The target was an RNA-binding S4 domain-containing protein from an Acholeplasmataceae bacterium, possibly a single domain of the full protein. Its binding site spanned a helix, adjacent strands and their loops, mixing hydrophobic patches with acidic side chains. The binder was an antibody Fv.

Target sequence: MKTTINIDTAYIKLGQFLKYARITDDGAAAKRFLAENPVLVDGVPESRRGRKLYPGMEITVADGVYVIGKS

Starting design: VH: QVQLQESGAELMKPGASVKLSCKTSGYNFTLFSMEWLKQRPGHGLEWVGEIRPKNGETKYNEKFKGRATFTADTSSNMAYMQLSSLTTEDSAIYYCARVLGSVAKSILYWGQGTSVTVSS VL: DIVMTQSPSSLSVSAGEKVTLSCKSSQSLVNPNHPNLGVAWYQQKPGQAPKLLIYGNSFRFSGVPDRFTGSGSGTDFTLTISSVQAEDLAVYYCQNIYSAVLTFGAGTKLELK

Predicted structure:
Amino acid sequence: MKTTINIDTAYIKLGQFLKYARITDDGAAAKRFLAENPVLVDGVPESRRGRKLYPGMEITVADGVYVIGKS
Amino acid sequence: QVQLQESGAELMKPGASVKLSCKTSGYNFTLFSMEWLKQRPGHGLEWVGEIRPKNGETKYNEKFKGRATFTADTSSNMAYMQLSSLTTEDSAIYYCARVLGSVAKSILYWGQGTSVTVSS
Amino acid sequence: DIVMTQSPSSLSVSAGEKVTLSCKSSQSLVNPNHPNLGVAWYQQKPGQAPKLLIYGNSFRFSGVPDRFTGSGSGTDFTLTISSVQAEDLAVYYCQNIYSAVLTFGAGTKLELK
């Protein structure tokens, strides 16, 4: 089951996304999480918390699959 | 510093049941499935199954269905595997393991393994 | 279940040599939604649990030396060690990460002369 995360901006950074999706509590936790847990953006590993995520992109992290949507 | 600490070695008789434990730390236990694997010399690695600690959902390899039971205790970050009706074929090292995620089930972290020996 | 077939079963090489380990799946492992995900590769040294080397066919896990390279897609996958070191003595396993049932190859034992 894919979960849609709607944003009202042009993009959301991966670190902000992890906090917004409640996978991490803050930016320091996001950095540590990405160092220890590969995250896939459109099927490709990403470890940078500054990676920009645009509507239509798919994020695979932990037990979840997420799609960025636009409100 | 994800860690998976498994229980100690078990010496068992045929027909008995054994319950193995896996204590986790260094990550959010409810965010990831826990896999269980069996390794015998000459037989490589076999998947026993998995549990999702978040909701208790389980999947079993058909070879172990009916004999293996997985549980998880999210208050203590513990996963358990019970294996019943033991035979000498169950003598193996058993691993608890955590995968990358639901789409890519690469195993990132492994327990140290629990040796189970079944002999009459 | 998807059968993973590894070859050779064992090999003995000198330090510094290039080795290529083969893993073949009984079915294509191309996921249309995640086309770069099919196999993972593990190293298991004597008396230790396996350690992840490669996931998603070719993505090197953090801390794995760059002499380890994964490649392939579909049904044919390889692990290449460009210059074998003494510490590479181990059994190497490939794993299907595509299907609901996780399956492993029987392993390739690497010995150093």
């Amino acid at each position: 089951m894919k979960t849609t995360i709607n944003i009202d901006t042009a993009y959301i950074k991966l670190g902000q996304f992890l906090k917004y999706a409640r996978i991490t509590d803050d930016g320091a936790a996001a950095k540590r999480f990405l160092a220890e847990n590969p995250v896939l953006v459109d099927g490709v590993p990403e470890s940078r918390r500054g990676r920009k995520l645009y509507p239509g992109m798919e994020i695979t992290v932990a037990d979840g699959v997420y799609v960025i949507g636009k409100s | 510093q994800v860690q998976l600490q498994e229980s100690g070695a078990e010496l068992m008789k045929p027909g008995a049941s054994v319950k193995l434990s896996c204590k986790t730390s260094g990550y959010n236990f409810t965010l990831f499935s826990m896999e269980w694997l069996k390794q015998r010399p000459g037989h490589g690695l076999e998947w026993v199954g998995e549990i999702r600690p978040k909701n208790g959902e389980t999947k079993y390899n058909e070879k172990f269905k009916g004999r293996a039971t997985f549980t998880a205790d999210t208050s203590s970050n513990m996963a358990y595997m019970q294996l019943s009706s033991l035979t000498t074929e169950d003598s193996a090292i058993y691993y608890c393991a955590r995968v990358l995620g639901s789409v890519a089930k690469s195993i990132l972290y492994w327990g140290q393994g629990t040796s189970v020996t079944v002999s009459s | 279940d998807i059968v993973m077939t590894q070859s050779p079963s064992s090999l003995s090489v000198s330090a510094g040599e290039k080795v290529t380990l083969s893993c073949k799946s009984s079915q294509s492992l191309v996921n249309p939604n995640h086309p770069n995900l099919g196999v993972a590769w593990y190293q298991q040294k004597p008396g230790q649990a396996p350690k992840l080397l490669i996931y998603g066919n070719s993505f090197r896990f953090s801390g794995v030396p760059d002499r380890f390279t994964g490649s392939g897609s579909g049904t044919d996958f390889t692990l290449t060690i460009s210059s074998v070191q003494a510490e590479d003595l181990a059994v190497y396993y490939c794993q299907n990460i595509y299907s609901a049932v996780l399956t492993f190859g029987a392993g390739t034992k690497l010995e150093l002369k």

Binder residues carry the prefix H: (heavy chain) or L: (light chain) and are numbered sequentially along each chain; unprefixed residues belong to the target. All structures and outcomes were computed predictions, and none came from a laboratory measurement.

Initially, the heavy chain met Phe33, Ala62 and Asp63 through CDR-H1 and CDR-H2, while CDR-H3 reached from Glu36, Asn37 and Pro38 across to Thr60 and Val65. The light chain touched Pro38, Leu40, Pro45 and Glu58. Each step was compared with the working design, the best found up to that point.

The first step changed H:leucine 100 to isoleucine in CDR-H3 and was predicted to boost binding. Both residues packed against Pro38, while H:Arg52 lost its packing on Asp63 but kept its salt bridge. The β-branched isomer may have fitted the proline ring better, although the contacts did not show why. The mutation was carried forward.

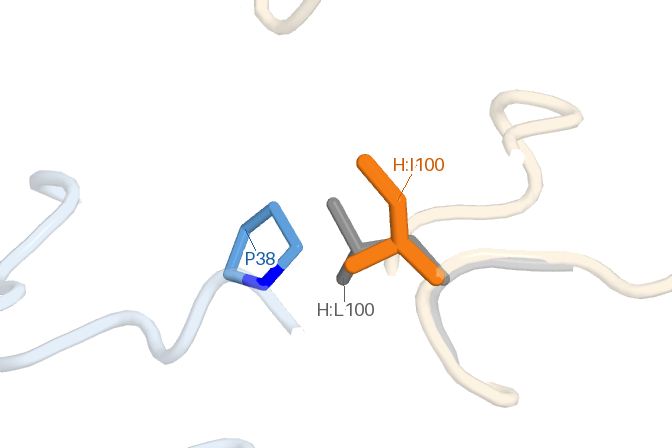
H:Leucine 100 to isoleucine beside Pro38, with the old side chain in gray, the new one in orange and the target in blue. The close-ups each come from a single predicted structure, whose polar contacts are dashed; a bond that most other predictions lack is treated as absent in the text.

Mutating L:histidine 34 to tyrosine in CDR-L1 and L:phenylalanine 61 to tyrosine in CDR-L2 gave a predicted gain. L:Tyr34 preserved the hydrogen bond to Glu58. L:Tyr61 still lay against Pro38 and added a hydrogen bond to the Glu36 backbone, which H:Tyr109 gave up. Tyrosine's combination of ring and hydroxyl plausibly suited these partly polar surfaces, but neither mutation could be credited alone. Both entered the working design.

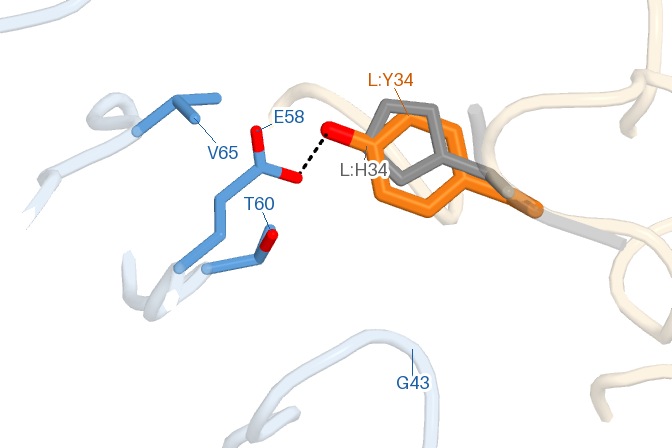
L:Histidine 34 to tyrosine, with Gly43, Glu58, Thr60 and Val65.

The next step combined H:arginine 52 to leucine in CDR-H2 with H:isoleucine 100 to aspartate, and ranked far worse. No reliable binding pose emerged. The pair removed the charged partner of Asp63 and put a carboxylate where a hydrocarbon had covered Pro38, and either change could have contributed. It was discarded.

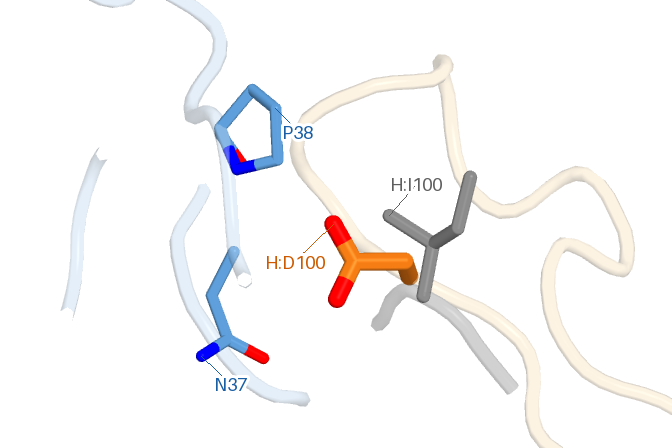
H:Isoleucine 100 to aspartate, with Asn37 and Pro38.

Changing H:leucine 31 to tyrosine in CDR-H1 and H:valine 103 to histidine in CDR-H3 was computed to be strongly unfavorable. Like the leucine, H:Tyr31 rested on Ile23 and made a main-chain hydrogen bond with Asp63, and it also bonded to the Arg22 backbone. H:His103 stayed on Thr60, and L:Tyr34 gained contact with Leu40. These contacts did not explain the loss, though the larger rings may have fitted poorly. Neither was kept.

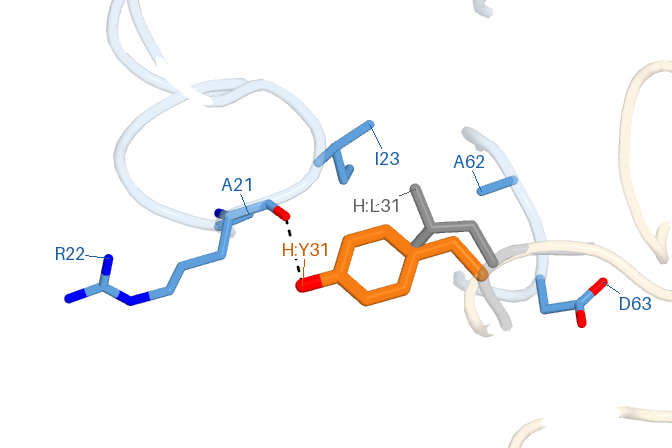
H:Leucine 31 to tyrosine, with Arg22, Ile23, Ala62 and Asp63.

Together, H:arginine 52 to proline and L:tyrosine 61 to glycine were predicted to be neutral. The salt bridge to Asp63 disappeared, as did the tyrosine's contacts with Glu36 and Pro38. Other residues appeared to compensate: H:Ser33 hydrogen-bonded to Asp63, H:Leu108 settled against Pro38, and H:Tyr109 regained the Glu36 backbone. The working design stayed unchanged.

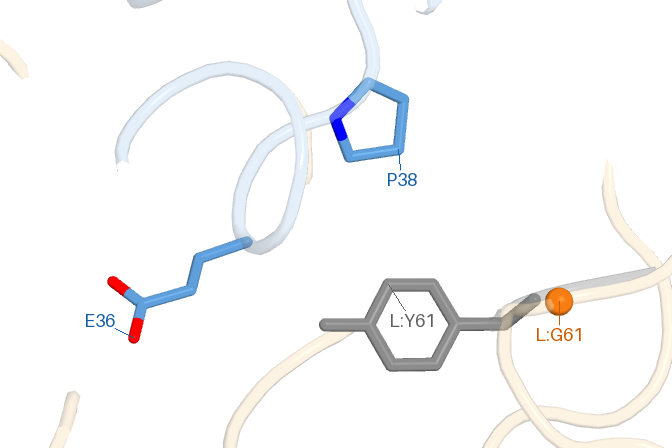
L:Tyrosine 61 to glycine, with Glu36 and Pro38.

On its own, H:arginine 52 to phenylalanine was predicted to diminish binding. The ring lay against Asp63 but could not replace the salt bridge. Unlike in the proline variant, no substitute hydrogen bond appeared, which suggested that this carboxylate needed a polar partner of some kind. Arginine was retained.

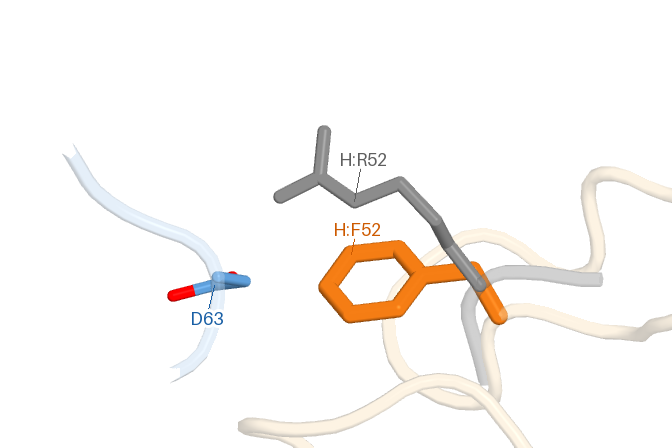
H:Arginine 52 to phenylalanine beside Asp63.

Mutation of L:phenylalanine 59 to leucine in CDR-L2 produced a large predicted loss. Leucine still touched Pro45, but the framework residue L:Tyr55 lost its contact with that proline, and L:Leu37 came away from Leu40. Aromatic faces stack well on proline, and a ring here probably also supported the neighboring packing. The mutation was rejected.

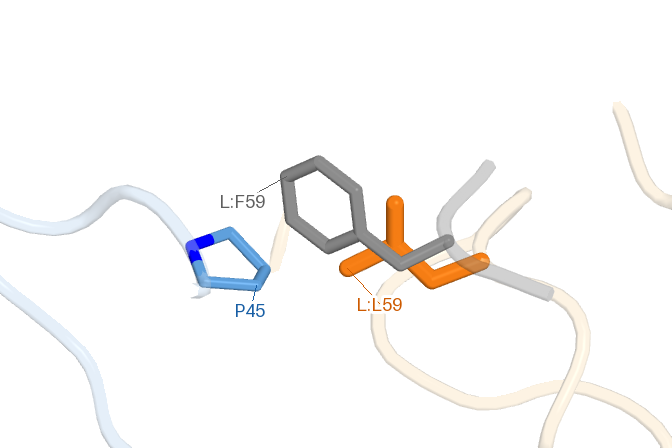
L:Phenylalanine 59 to leucine beside Pro45.

Further along CDR-L2, L:serine 62 to arginine left the ranking essentially unchanged. Whereas serine had only grazed Ala35, arginine hydrogen-bonded to its backbone, lay along Glu36 and formed a salt bridge with it. At this edge of the site, the cost of desolvating and ordering a flexible side chain may have canceled the benefit. Serine stayed.

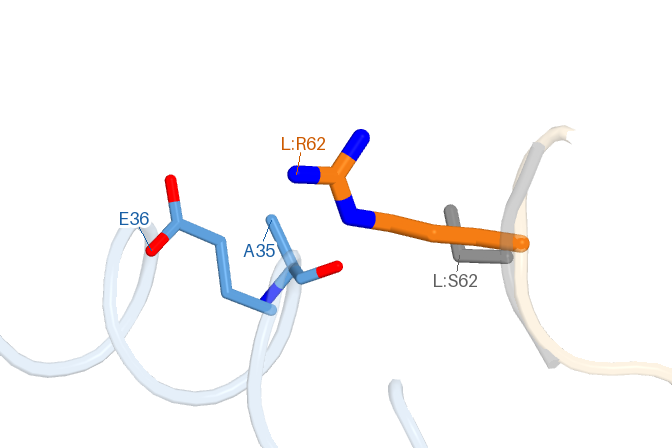
L:Serine 62 to arginine, with Ala35 and Glu36.

Truncating L:tyrosine 34 to alanine was predicted to be deleterious. The hydrogen bond to Glu58 was lost, and the bond to the Glu36 backbone passed from L:Tyr61 back to H:Tyr109. Histidine and tyrosine had both reached Glu58, so the position seemed to need a sizable polar side chain. Tyrosine remained in place.

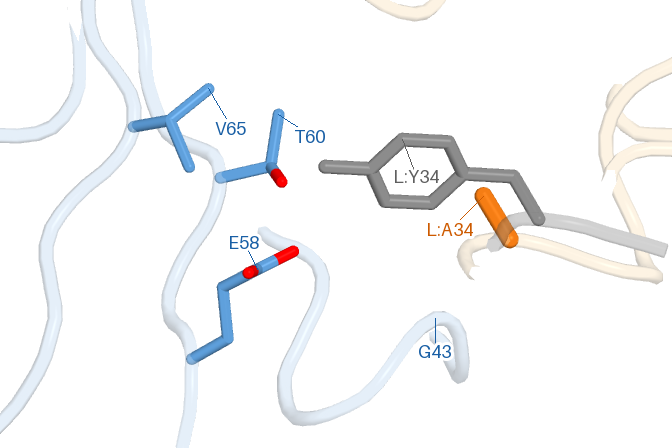
L:Tyrosine 34 to alanine, with Gly43, Glu58, Thr60 and Val65.

A step pairing H:alanine 104 to leucine in CDR-H3 with L:phenylalanine 59 to tyrosine ranked better. The alanine had made no lasting contact, whereas leucine reached Leu40, which L:Leu37 ceased to touch. L:Tyr59 maintained an aromatic ring on Pro45. Better hydrophobic coverage of Leu40 was a plausible cause, but the two contributions were not separated. Both mutations joined the working design.

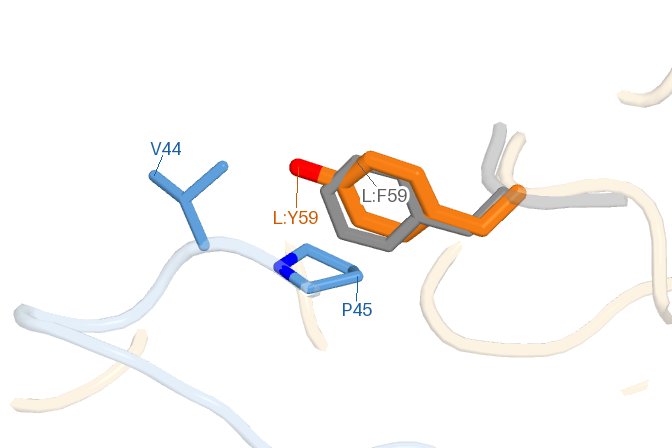
L:Phenylalanine 59 to tyrosine, with Val44 and Pro45.

A predicted loss followed from H:leucine 31 to alanine with H:leucine 104 to phenylalanine. H:Ala31 kept the main-chain bond with Asp63 but no longer reached Ile23. H:Phe104 still met Leu40, while L:Tyr55 slipped off Pro45. New hydrogen bonds, from H:Asn28 to the Arg22 backbone and from the H:Ser33 backbone to Asp63, apparently did not make up for the lost packing. Both leucines were kept.

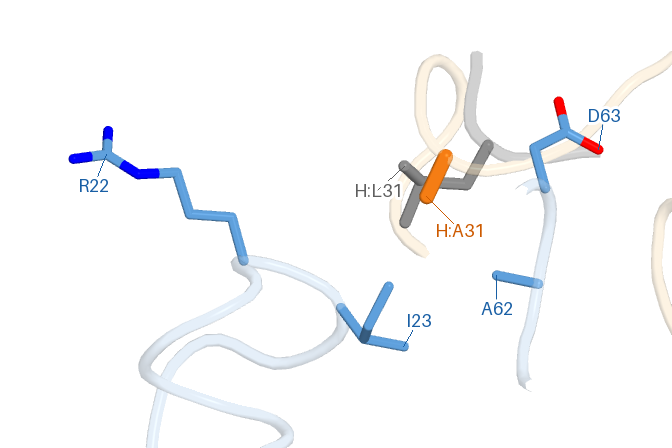
H:Leucine 31 to alanine, with Arg22, Ile23, Ala62 and Asp63.

Introducing H:leucine 31 to aspartate and L:serine 62 to glutamate was predicted to diminish binding sharply. H:Asp31 held the main-chain bond but gave up Ile23, and L:Glu62, like serine, merely brushed Ala35. Besides the lost hydrophobic contact, repulsion was a possible cause, since the new carboxylates lay in the vicinity of Asp63 and Glu36. The pair was set aside.

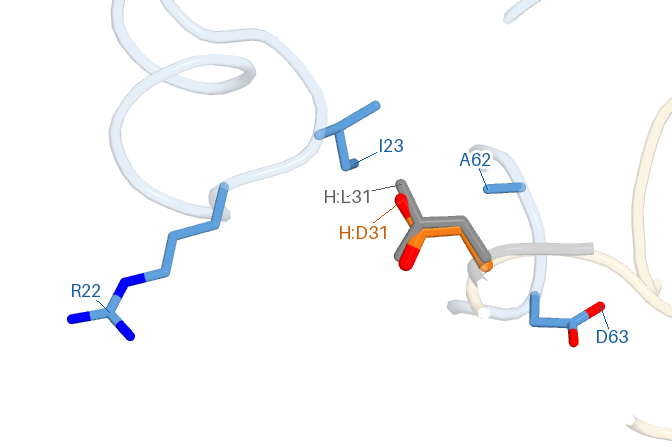
H:Leucine 31 to aspartate, with Arg22, Ile23, Ala62 and Asp63.

At the base of CDR-H3, H:arginine 98 to leucine ranked far worse. Arginine had hydrogen-bonded to Asn37, whereas the shorter, nonpolar leucine made no stable contact with the target. H:Ser33 gained a bond to Asp63 without rescuing the design. The arginine thus seemed to be an important polar anchor, perhaps also shaping its own loop, and it was preserved.

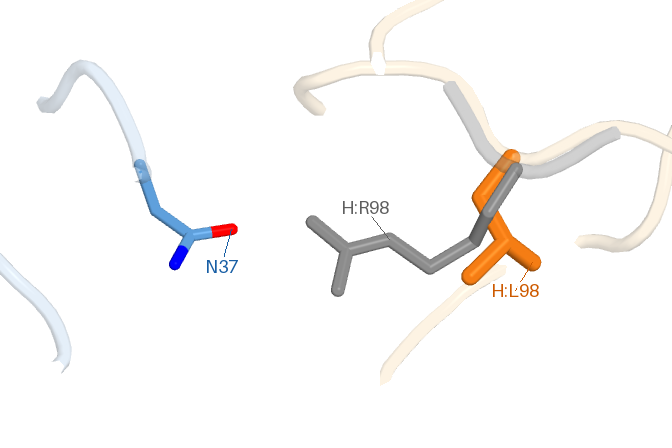
H:Arginine 98 to leucine beside Asn37.

Within the same loop, H:glycine 101 to proline with H:leucine 104 to alanine was computed to be highly unfavorable. The complex could no longer be modeled with confidence. Glycine had sat just within reach of Ala62, and leucine had covered Leu40. Because earlier designs had docked with H:Ala104, the likelier disruption was proline, whose constrained backbone may have distorted the loop. Neither mutation was adopted.

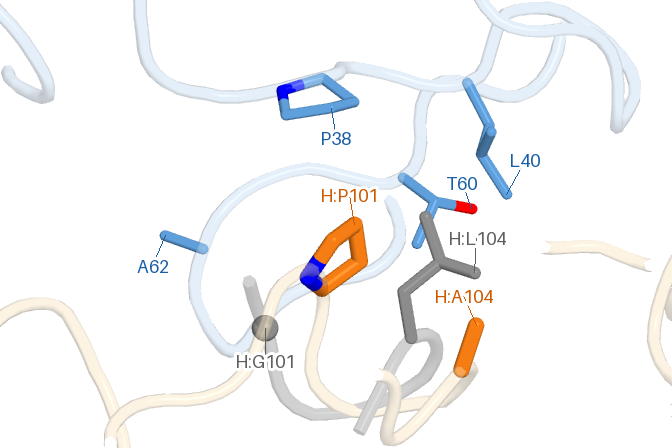
H:Glycine 101 to proline and H:leucine 104 to alanine, with Pro38, Leu40, Thr60 and Ala62.

Combining H:glycine 101 to asparagine with L:asparagine 33 to lysine in CDR-L1 brought no appreciable predicted change. H:Asn101 nestled against Thr60, Val61 and Ala62, and the previously unengaged L:33 position formed a salt bridge with Glu58 while approaching the like-charged Lys2. H:Val103 and L:Tyr34 gained contact with Leu40, and the latter also with Gly43. However, H:Ser102 lost its bond to the Asp63 backbone and L:Tyr61 left Pro38. Gains and losses apparently balanced, and the working design stood.

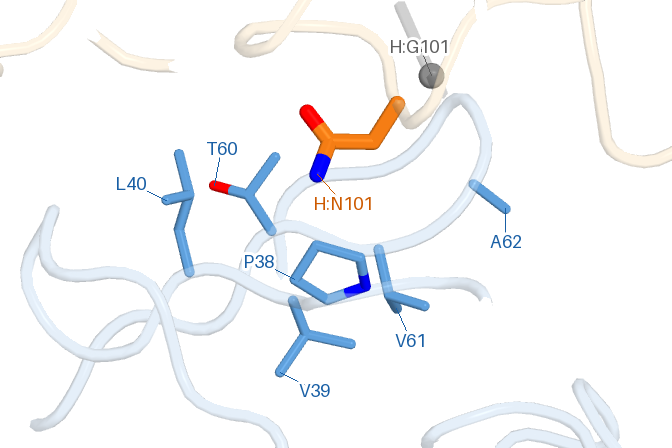
H:Glycine 101 to asparagine, with Pro38, Leu40, Thr60, Val61 and Ala62.

Tested alone, L:asparagine 33 to lysine was predicted to be neutral. The lysine again paired with Glu58 close to Lys2, and L:Tyr61 again lost Pro38, so repulsion and lost packing may have offset the salt bridge. By comparison with the preceding step, H:Asn101 appeared tolerated but of little net value. The lysine was not carried forward.

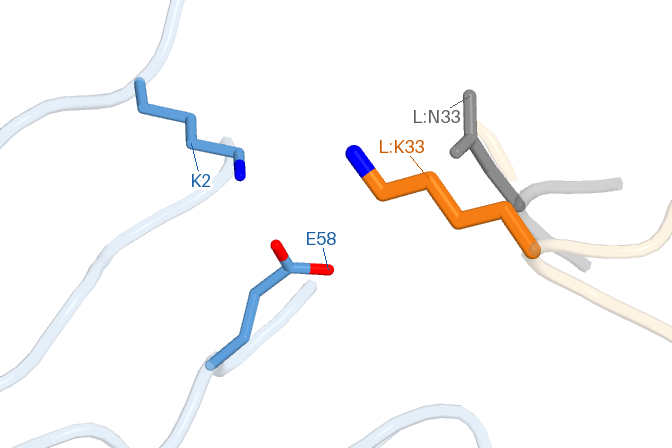
L:Asparagine 33 to lysine, with Lys2 and Glu58.

With H:asparagine 28 to arginine in CDR-H1 and H:serine 102 to alanine in CDR-H3, the design ranked about the same. H:Arg28 bonded to the Arg22 backbone from a position that had lacked a regular contact. H:Ala102 lost serine's hydrogen bond to the Asp63 backbone, but still packed on that residue and kept the main-chain bond with Ala62. Either the exchanged bonds canceled or neither mattered much. The working design was left as it was.

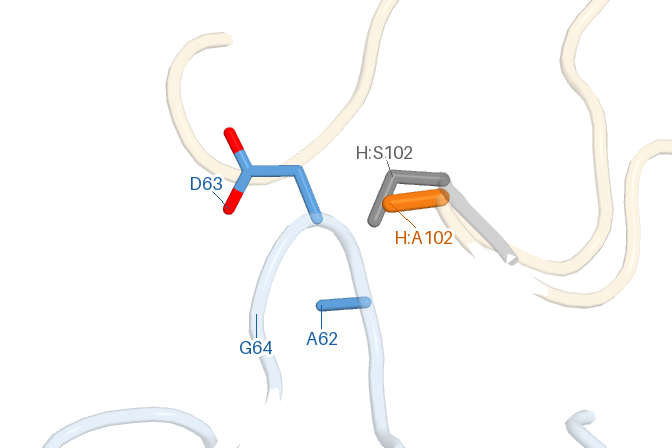
H:Serine 102 to alanine, with Ala62, Asp63 and Gly64.

Mutating H:valine 99 to phenylalanine in CDR-H3 and L:alanine 100 to aspartate in CDR-L3 was computed to make little difference. Neither position engaged the target consistently before or after, which probably explained why added bulk and charge were tolerated. These mutations were not retained.

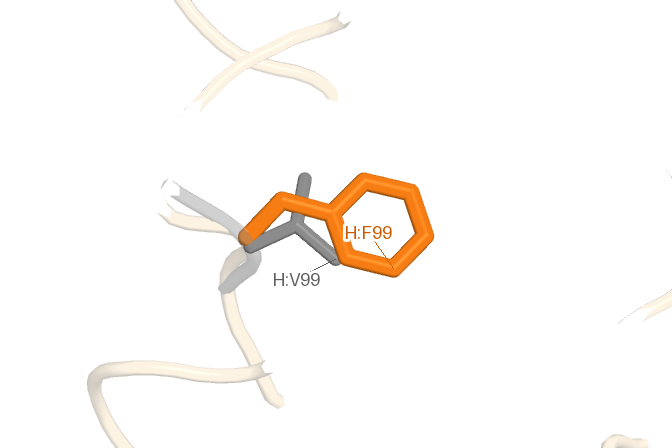
H:Valine 99 to phenylalanine, with no target residue near enough to be drawn.

The best design overall carried H:Ile100, H:Leu104, L:Tyr34, L:Tyr59 and L:Tyr61. It ranked far better than the starting design, and its interface was predicted with confidence.

Final design: VH: QVQLQESGAELMKPGASVKLSCKTSGYNFTLFSMEWLKQRPGHGLEWVGEIRPKNGETKYNEKFKGRATFTADTSSNMAYMQLSSLTTEDSAIYYCARVIGSVLKSILYWGQGTSVTVSS VL: DIVMTQSPSSLSVSAGEKVTLSCKSSQSLVNPNYPNLGVAWYQQKPGQAPKLLIYGNSYRYSGVPDRFTGSGSGTDFTLTISSVQAEDLAVYYCQNIYSAVLTFGAGTKLELK

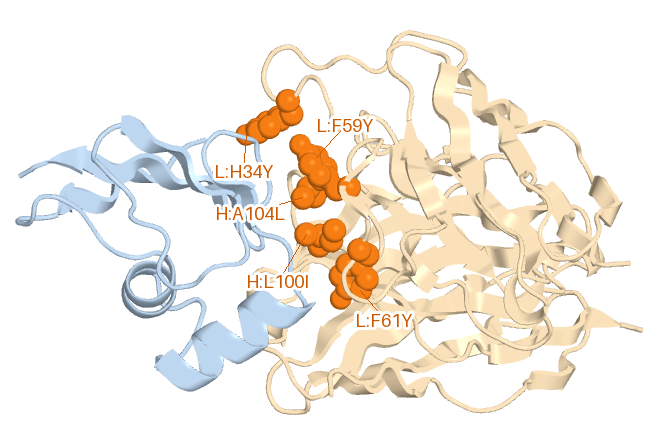
The final complex, with the target in pale blue, the binder in pale orange and side chains differing from the start as orange spheres.

Taken together, the predictions favored a binder that covered the target's hydrophobic patches with medium-sized aliphatic residues: H:Ile100 on Pro38, H:Leu104 on Leu40, H:Leu31 on Ile23 and H:Val103 on Thr60, although only the first was tested in isolation. Aromatic rings completed this surface, with H:Phe32 on Phe33 and Ala62, and L:Tyr55, L:Tyr59 and L:Tyr61 over the prolines. The ring at L:59 appeared especially important, whereas that at L:61 could be compensated for.

The favored polar anchors were H:Arg98 for Asn37, a hydrogen-bonding ring at L:34 for Glu58, and a partner for Asp63, normally H:Arg52. Main-chain bonds from H:31 and H:102 further secured the Ala62–Asp63 loop. The predictions argued against nonpolar replacements that left these target groups unpartnered and, less directly because the mutations came in pairs, against carboxylates at H:31, H:100 or L:62, bulkier rings at H:31, H:103 or H:104, and proline at H:101. Extra salt bridges at the rim brought no predicted benefit, so the better prospect lay in refining the fit of the core while preserving its polar anchors.